The target was a CRM domain-containing protein from a bacterium of the FCB group. Its site combined a partly acidic helix, the loop leaving that helix, and a charged stretch near the C-terminus, with an earlier segment of the chain at one edge. The binder was an antibody Fv.

Target sequence: MSDLTSKQRAHLRGLAHPLKPTVHIGKEGVTDAAVDNLLETLAGSELVKVRVLEAAPQSAKATAHALAAKVADAVVIQVMGRNVTLYRPDPDEPEIRLPR

Starting design: VH: EVKLHQSGAELVNPGASVKISCKAPGYTIAITSIEWVKQRPGHGLEWIGEIIPEIGKTNYNEKFKDKATFTADTSSNTAYMQLSSLTSDDSAVYYCAKRNARYWGQGTTVTVSS VL: DIELTQSPSSMYASLGERVTITCKASQDISGIFNWFQQKPGKSPKTLIYHTSQLADGVPSRFSGSGSGQDYSLIISSLEFEDMGIYYCLQKEIGSATFGGGTKLELK

Co-folded model of the target and the binder:
């Protein structure tokens, strides 16, 4: 999944644009509870937007890497301001059709 | 095309329990949510709740928390819903669904004899 | 709990007509909003996921839109096979609600 093309990443960013953050990272940082919330959201959706609150101990970029390291096959699509977009396709039946 | 396959119809006595299975052959349930939905004849759809096998979490609609119990066996790629203390109000078609109801099973009819 | 008021509960429409079905939530939706079609004796079929994204195999005459409390499903030009019952669904972490359904019949 690290092999996403620029066209595919642009497509995913477009799909992510209207999404609201469903996971928030606050002053406690990337906790086991935060990872569980992310996994719960990813169980229903291949794209998830995470909000890194101002109180968070790490930057949005560092937080994105920490989350991706704890979630198998998740790919960071975008870090924009304090929003992080993660993508984890269904391995058997991808929901999002990627352009060629 | 991957389909969710549910166990067959059940005819049961009041006060009994039933356990409905939901299989995803060739399709992992380990990283997805499995949801359960009730539809009584002539009625709409009711969300019963879900199981998220990856983190071992269940979420129940308050209406069904004392009625339904979810389990999953990721090695057999099967989710289960047990319905307990059955009454005539529990007579319905029950669906399993995957990924925020993106994919649906064929339904299992439960009939509670009066 | 979030309630969804789906309108209309039933309607008749002609082939080629533009059909709009709405769901109004009791509070702003911050999570998932999906639309389904159900034919008699069949399980529901997903039409729209994530408010506006067309599911695979669903004709382009279907579209979805909405934000906050107000969501719509639109059929741009009704076809015979579009007869059935339509449901909306909202889902947030830990909870979900279906709308009451809209029965769509052809004149």
């Amino acid at each position: 999944m690290s092999d996403l093309t620029s066209k595919q990443r642009a497509h995913l960013r477009g799909l992510a644009h209207p999404l609201k953050p469903t996971v928030h990272i606050g002053k406690e940082g990337v906790t086991d509870a935060a990872v569980d919330n992310l996994l719960e959201t990813l169980a229903g959706s291949e794209l998830v937007k995470v909000r890194v609150l101002e109180a968070a101990p790490q930057s949005a970029k560092a937080t994105a890497h920490a989350l991706a390291a704890k979630v198998a096959d998740a790919v960071v699509i975008q870090v924009m301001g304090r929003n992080v977009t993660l993508y984890r396709p269904d391995p058997d039946e991808p929901e999002i059709r990627l352009p060629r | 095309e991957v389909k969710l396959h549910q166990s067959g119809a059940e005819l049961v006595n009041p006060g009994a329990s039933v356990k409905i299975s939901c299989k995803a052959p060739g399709y992992t349930i380990a990283i997805t949510s499995i949801e359960w939905v009730k539809q009584r004849p002539g009625h709409g759809l009711e969300w019963i709740g879900e199981i998220i096998p990856e983190i071992g979490k269940t979420n129940y609609n308050e209406k069904f928390k004392d009625k339904a119990t979810f389990t999953a066996d990721t090695s057999s790629n099967t989710a289960y819903m047990q319905l307990s203390s059955l009454t005539s109000d529990d007579s319905a078609v029950y669906y399993c669904a995957k990924r925020n109801a993106r994919y649906w099973g064929q339904g299992t009819t439960v009939t509670v004899s009066s | 709990d979030i309630e969804l008021t789906q309108s209309p509960s039933s309607m008749y429409a002609s082939l080629g007509e533009r059909v709009t079905i709405t769901c109004k939530a009791s509070q702003d939706i911050s999570g998932i909003f999906n639309w389904f079609q159900q034919k008699p004796g069949k399980s529901p079929k997903t039409l729209i996921y994530h408010t506006s994204q067309l599911a695979d195999g669903v004709p382009s005459r279907f579209s979805g839109s909405g934000s906050g409390q107000d969501y719509s499903l639109i059929i741009s030009s009704l076809e015979f096979e579009d007869m059935g019952i339509y449901y909306c669904l909202q889902k947030e972490i830990g909870s979900a609600t279906f709308g009451g359904g809209t029965k769509l019949e052809l004149k």

All structures and outcomes here were computed, and no affinity was measured. Binder residues carry H: or L: for the heavy or light chain and are numbered sequentially along each chain, without an antibody numbering scheme. Residues with no prefix belong to the target. Each step was made on the parent, the best design up to that point, and compared with it.

In the starting model, CDR-H2 covered the helix around Glu40, and H:Glu54 formed a salt bridge with Arg88. CDR-H1 ran from Ala43 to Pro91 and Asp92, while H:Lys98 and H:Arg99 in CDR-H3 paired with Asp90. The light chain reached Lys20, Glu40, Glu95 and Arg97.

The first step, H:I52F + H:R99K, greatly reduced predicted binding. H:Ile52 in CDR-H2 had rested against Glu40, and the larger phenylalanine touched Ala43 as well. Lysine at H:99 preserved the salt bridge to Asp90, hydrogen-bonded to the Glu93 backbone and lay against Glu95. Nearby, however, H:Ser33 lost both its packing and its backbone hydrogen bond with Ala43, and L:Asp56 came close to the like-charged Glu93. The ring may have crowded the end of the helix, but this step alone could not separate the substitutions.

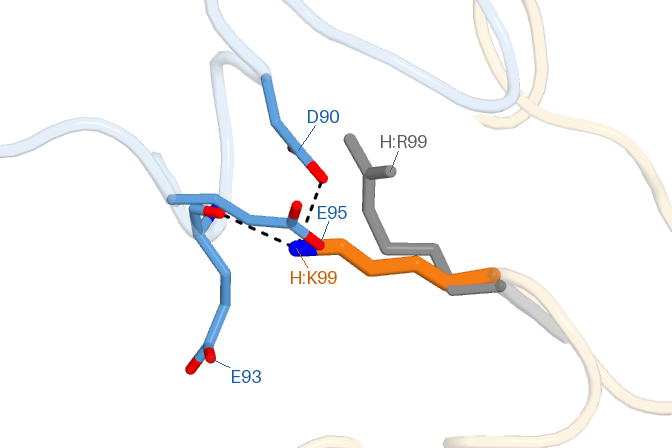
H:R99K near Asp90, Glu93 and Glu95, with the old binder laid onto the new pose, the old side chain in gray, the new one in orange and target residues in blue. Dashes in these pictures mark polar contacts in a single prediction; the description keeps to bonds found in a majority of the models.

With H:I52N, predicted binding was reduced. Where isoleucine had packed against Glu40, asparagine only grazed Leu39, Glu40 and Ala43. H:Ile55 also came away from Glu40, H:Ser33 stopped packing against Ala43, and H:Lys98 lost its salt bridge to Asp90. A glutamate has a nonpolar stem beneath its charge, and a branched hydrocarbon probably covered that stem better than a small polar amide could.

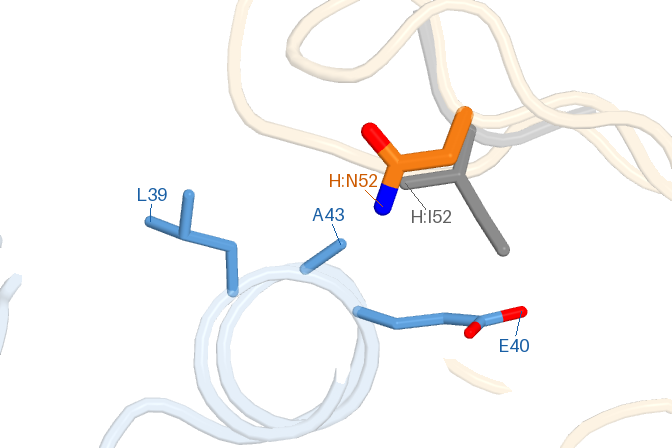
H:I52N with Leu39, Glu40 and Ala43.

L:S30D left predicted binding essentially unchanged. The serine in CDR-L1 had made only glancing contact with Lys20 and Thr22, whereas aspartate formed a salt bridge with Lys20. An ion pair at the edge of an interface may gain little over the interactions both charges already have with water. The substitution was not kept.

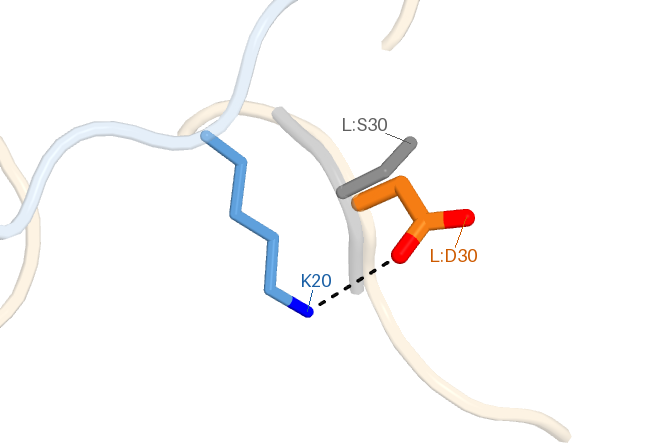
L:S30D beside Lys20.

After H:N59K + H:R99V, predicted binding was sharply reduced. At H:59 in CDR-H2, a hydrogen bond to Glu40 became a salt bridge. At H:99, valine gave up the salt bridge to Asp90 and merely brushed Ala43. H:Ser33 again lost its hold on Ala43, and new hydrogen bonds from H:Tyr103 to Glu93 and L:His50 to Glu95 did not compensate. Removing a long, positive side chain from an acidic patch was a plausible cause, although a cost from H:Lys59 could not be excluded.

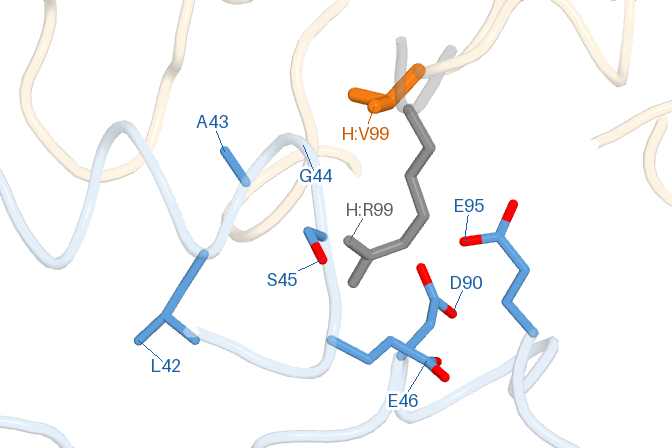
H:R99V with Leu42, Ala43, Gly44, Asp90 and Glu95 among the surrounding residues.

On its own, H:R99K made no appreciable difference to predicted binding and was not adopted. Lysine maintained the salt bridge to Asp90 and added a hydrogen bond to the Glu93 backbone. H:Ser33 lost its packing against Ala43 but retained the backbone hydrogen bond. Either long, basic side chain therefore seemed adequate here, which pointed to H:I52F, alone or in combination, as the source of the loss in the first step.

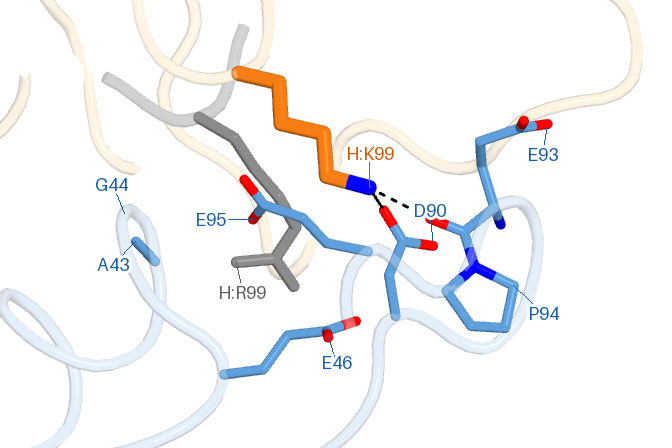
H:R99K with Ala43, Gly44, Asp90, Glu93 and Glu95 among the surrounding residues.

Predicted binding was also unchanged by H:N100D, and the parent stayed as it was. Asparagine and aspartate at this CDR-H3 position both lay against Gly44. They are nearly the same shape, so the contact appeared to depend more on fit than on charge.

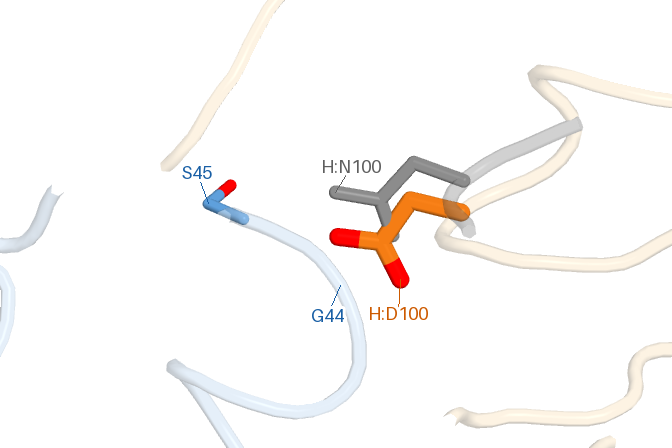
H:N100D next to Gly44 and Ser45.

The pair H:I52Q + H:I55L reduced predicted binding by a wide margin. Glutamine at H:52 still met Glu40 and extended to Ala43, while leucine at H:55 lay against Asp36, Leu39 and Glu40 just as isoleucine had. H:Thr28 even gained a hydrogen bond to Asp92, so the contacts did not explain the drop. Neither substitution was isolated, but every design that replaced H:Ile52 had fared worse, suggesting that its shape and nonpolar character both mattered.

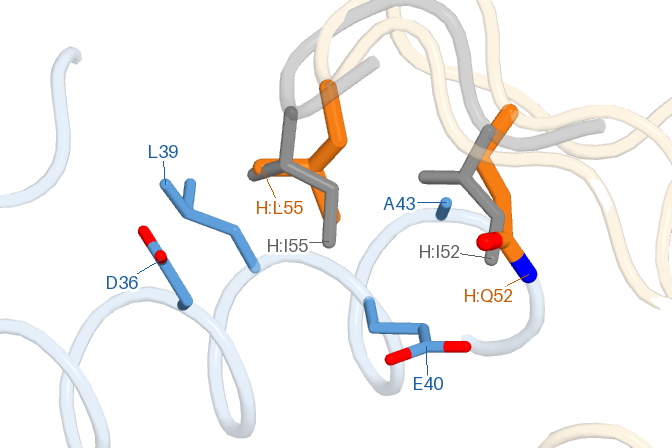
H:I52Q + H:I55L against Asp36, Leu39, Glu40 and Ala43.

For L:S30Q, predicted binding stayed about the same. Despite its greater length, glutamine only skimmed Lys20 and Thr22, as serine had. The side chain seemed to contribute little at this position, and serine was retained.

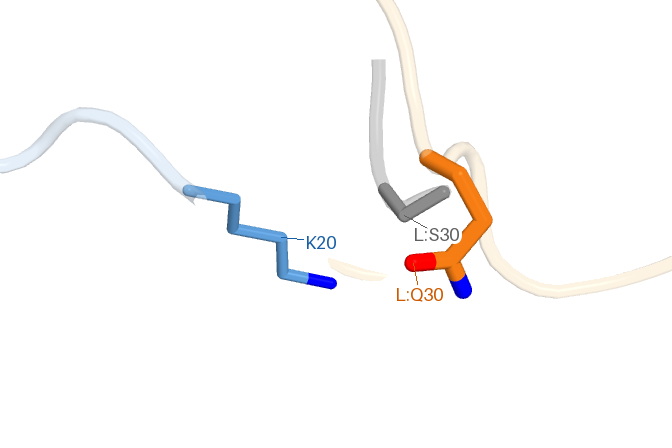
L:S30Q near Lys20.

H:I31R improved predicted binding. The isoleucine in CDR-H1 had packed against Arg88 and Pro91. Arginine stayed against Arg88, gave up the Pro91 contact in this model and reached Asp73 to form a new salt bridge. Its neighbor H:Thr32 gained a hydrogen bond to the Ala43 backbone. Placing a positive charge beside Arg88 could be costly, but pairing with Asp73 apparently outweighed that, while the long stem preserved some packing. This design became the parent.

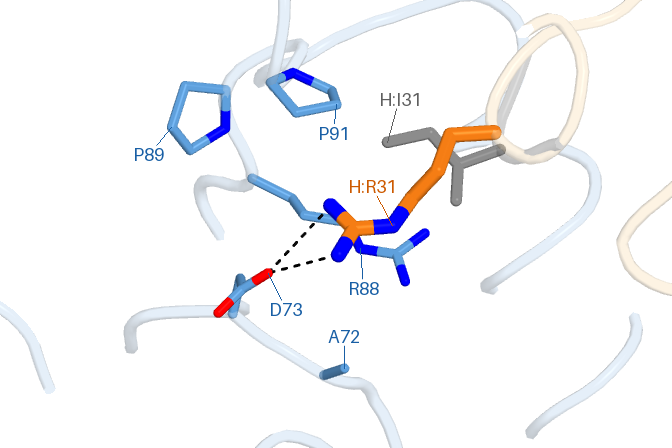
H:I31R with Ala72, Asp73, Arg88, Pro89 and Pro91.

Shortening a CDR-H2 side chain with H:E54D reduced predicted binding. Glutamate had formed a salt bridge with Arg88, whereas aspartate made no consistent contact with the target. The hydrogen bond from H:Thr32 to Ala43 disappeared too, as did the packing of H:Arg99 against Gly44 and of H:Arg102 against Glu95. With the charge conserved, the likely difference was reach: the extra methylene of glutamate may have let it meet Arg88 without disturbing the rest of the interface.

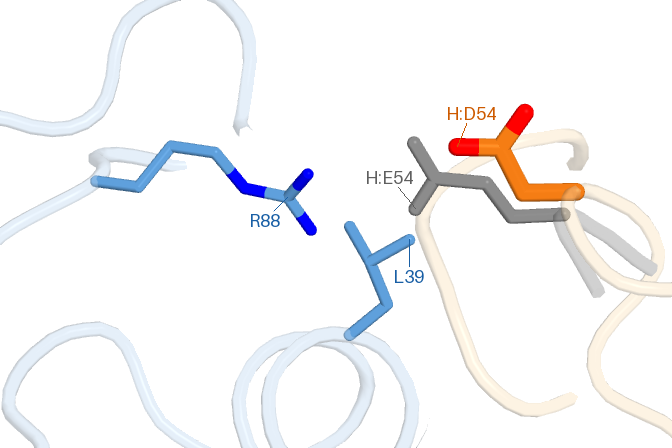
H:E54D with Leu39 and Arg88.

The substitution H:T32V had no clear effect on predicted binding. Valine resembles threonine in shape but lacks its hydroxyl, so the hydrogen bond to the Ala43 backbone gave way to faint contact with Ala43 and Asp90. That bond thus seemed dispensable, leaving the Asp73 salt bridge as the likelier source of the gain from H:I31R. Threonine stayed in the parent.

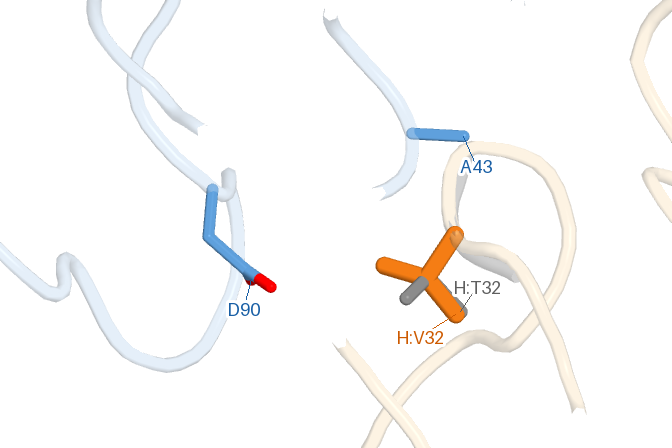
H:T32V near Ala43 and Asp90.

Predicted binding was improved by H:S33N. In this parent, the CDR-H1 serine held Ala43 only through a hydrogen bond between the two backbones. Asparagine kept that bond and added packing against Ala43. H:Arg99 also gained a hydrogen bond to the Leu42 backbone, and H:Tyr103 settled against Glu95. A modestly larger side chain probably filled the space at the helix end without displacing the main chain. The substitution was carried forward alongside H:I31R.

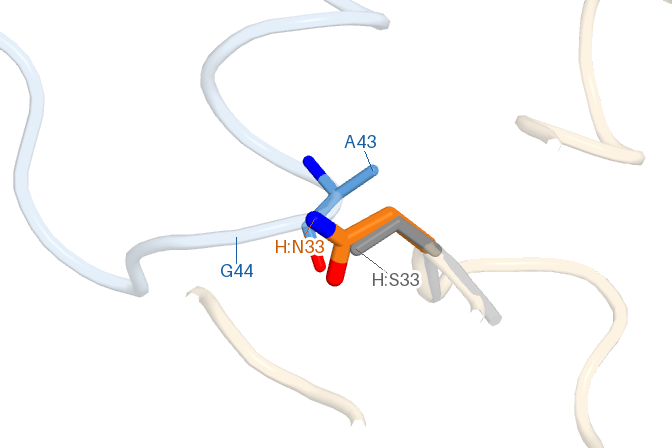
H:S33N beside Ala43 and Gly44.

Tried on this new parent, H:E54D again reduced predicted binding. This time aspartate did keep the salt bridge to Arg88, and H:Arg31 gained a backbone hydrogen bond to the same residue. However, H:Arg99 lost its bond to the Leu42 backbone, and both H:Arg99 and H:Tyr103 stopped packing against Glu95. A missing salt bridge therefore could not account for both results. The shorter acid may have been able to reach Arg88 only at the expense of the fit around CDR-H3.

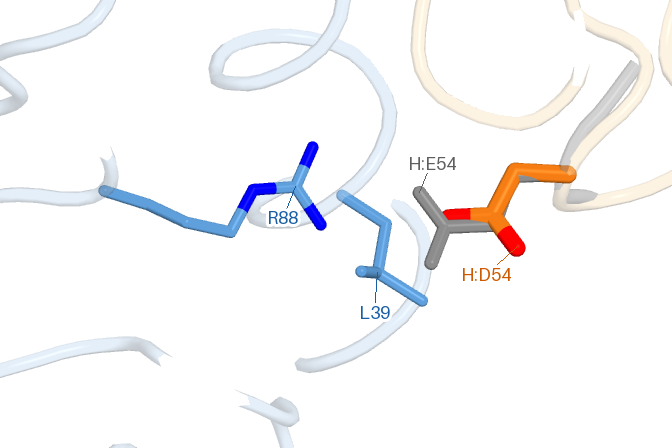
H:E54D in the parent carrying H:Asn33, with Leu39 and Arg88.

H:N33R reduced predicted binding severely. Arginine hydrogen-bonded to the Glu40 backbone but gave up both the packing and the backbone pairing that asparagine had with Ala43. The bonds from H:Thr32 to Ala43 and from H:Arg99 to Leu42 went with them, and new hydrogen bonds to Glu93 and Glu95 did not make up the loss. Since serine fitted and asparagine did better, arginine was probably too large to let CDR-H1 sit close to the helix end.

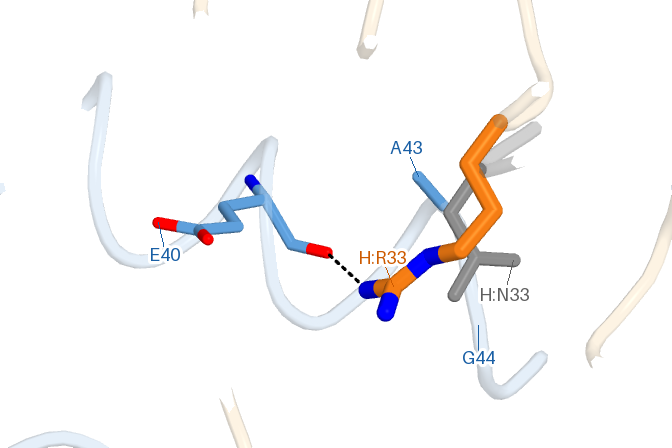
H:N33R with Glu40, Ala43 and Gly44.

With L:D56E, predicted binding held steady. Both acids at this CDR-L2 position formed a salt bridge with Arg97. Unlike the pairing at H:54, this one seemed indifferent to side-chain length, perhaps because an arginine near the target's C-terminus had room to adjust. Aspartate was kept.

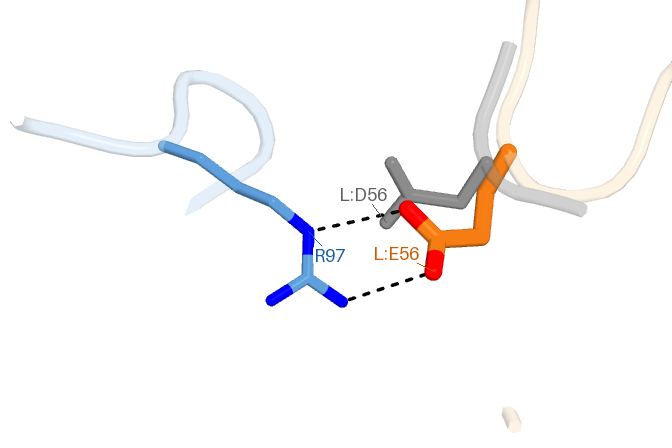
L:D56E opposite Arg97.

L:S30Y likewise left predicted binding about where it was, and was not taken forward. Serine had lightly touched Lys20, Pro21 and Thr22, and tyrosine did no more than graze Lys20 and Thr22. An acid, an amide and an aromatic ring had now all been tolerated without benefit, as would be expected of a largely exposed position.

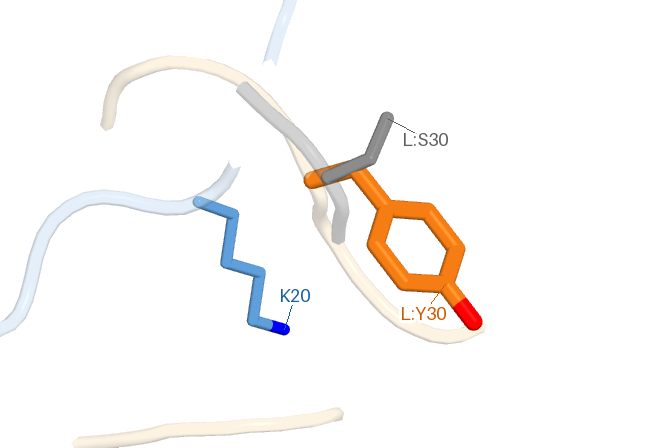
L:S30Y near Lys20.

Together, H:Y27K + L:Y49M improved predicted binding. Lysine in CDR-H1 lay against Asp92 and Glu93, as tyrosine had, and formed no salt bridge. The framework position L:49 had no consistent target contact in either the parent or the variant. The new contacts arose elsewhere in the light chain: L:Gln53 hydrogen-bonded to the Leu15 backbone, L:Ile93 packed against Asn37, and the L:Gly94 backbone bonded to Glu40. Lysine may have suited the acidic loop electrostatically, or methionine may have let the light chain settle differently, but neither was tested alone. Both entered the parent.

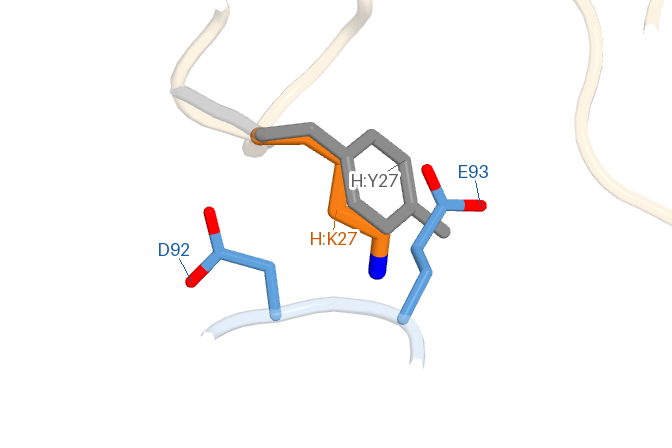
H:Y27K beside Asp92 and Glu93.

The combination H:R99H + L:S30Y reduced predicted binding. By this point H:Arg99 formed salt bridges with Asp90 and Glu95, hydrogen-bonded to the Leu42 and Ala43 backbones, and packed between those two parts of the site. Histidine made only a hydrogen bond to Glu95. Tyrosine at L:30 remained in marginal contact with Lys20, Pro21 and Thr22, and the bond from L:Gly94 to Glu40 was lost. Because L:S30Y had been neutral on an earlier parent, the shorter and mostly uncharged histidine was the probable cause.

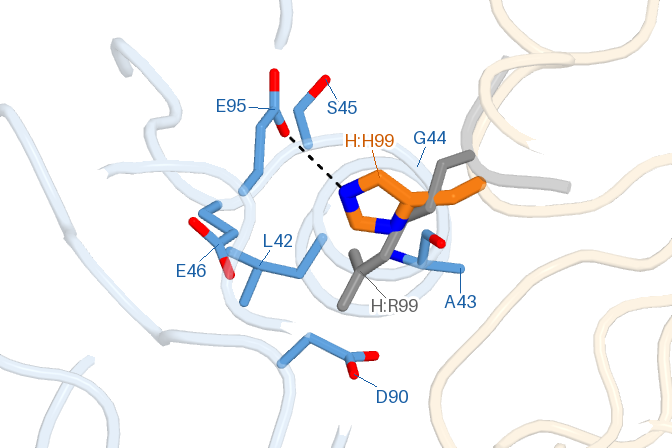
H:R99H with Leu42, Ala43, Gly44, Asp90 and Glu95 among the surrounding residues.

The best design overall carried H:Y27K + H:I31R + H:S33N + L:Y49M. Its predicted binding was greatly improved over the start, and its interface was modelled with confidence.

Final design: VH: EVKLHQSGAELVNPGASVKISCKAPGKTIARTNIEWVKQRPGHGLEWIGEIIPEIGKTNYNEKFKDKATFTADTSSNTAYMQLSSLTSDDSAVYYCAKRNARYWGQGTTVTVSS VL: DIELTQSPSSMYASLGERVTITCKASQDISGIFNWFQQKPGKSPKTLIMHTSQLADGVPSRFSGSGSGQDYSLIISSLEFEDMGIYYCLQKEIGSATFGGGTKLELK

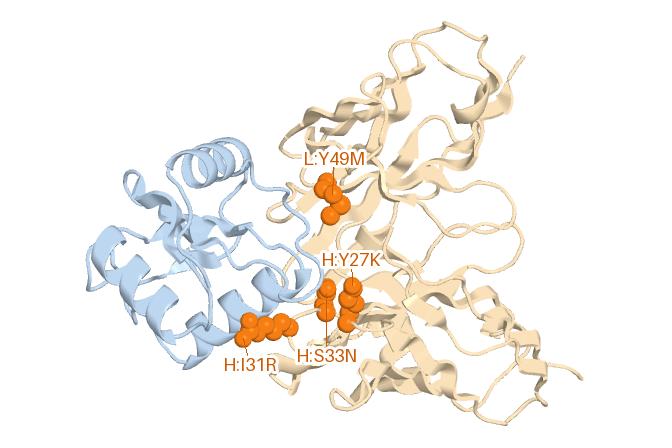
The whole final complex, with the target in pale blue, the binder in pale orange and side chains that differ from the start as orange spheres.

For this target, the predictions favored a binder that sat closely on the helix from Glu40 to Ala43 and offered positive charge to the acidic residues nearby. At H:33 they favored a compact side chain, asparagine over serine, that packed against Ala43 while preserving the backbone pairing. At H:99 they favored a long, basic residue facing Asp90 and Glu95, with lysine matching arginine on the starting design. Arginine at H:31 reached Asp73, glutamate at H:54 suited Arg88, and isoleucine remained the best choice tried at H:52, over Glu40. H:Ile55 and H:Asn59 also contacted the helix, but neither was varied alone, and H:Lys27 and L:Met49 were supported only as a pair.

The predictions argued against bulk at H:33 and a shorter acid at H:54, as well as asparagine at H:52. Less directly, they disfavored phenylalanine or glutamine at H:52 and valine or histidine at H:99. The substitutions tried at L:30, L:56, H:32 and H:100 were tolerated but brought no predicted gain. Above all, the predictions favored keeping the close fit around Ala43, since extra polar contacts elsewhere never made up for losing it.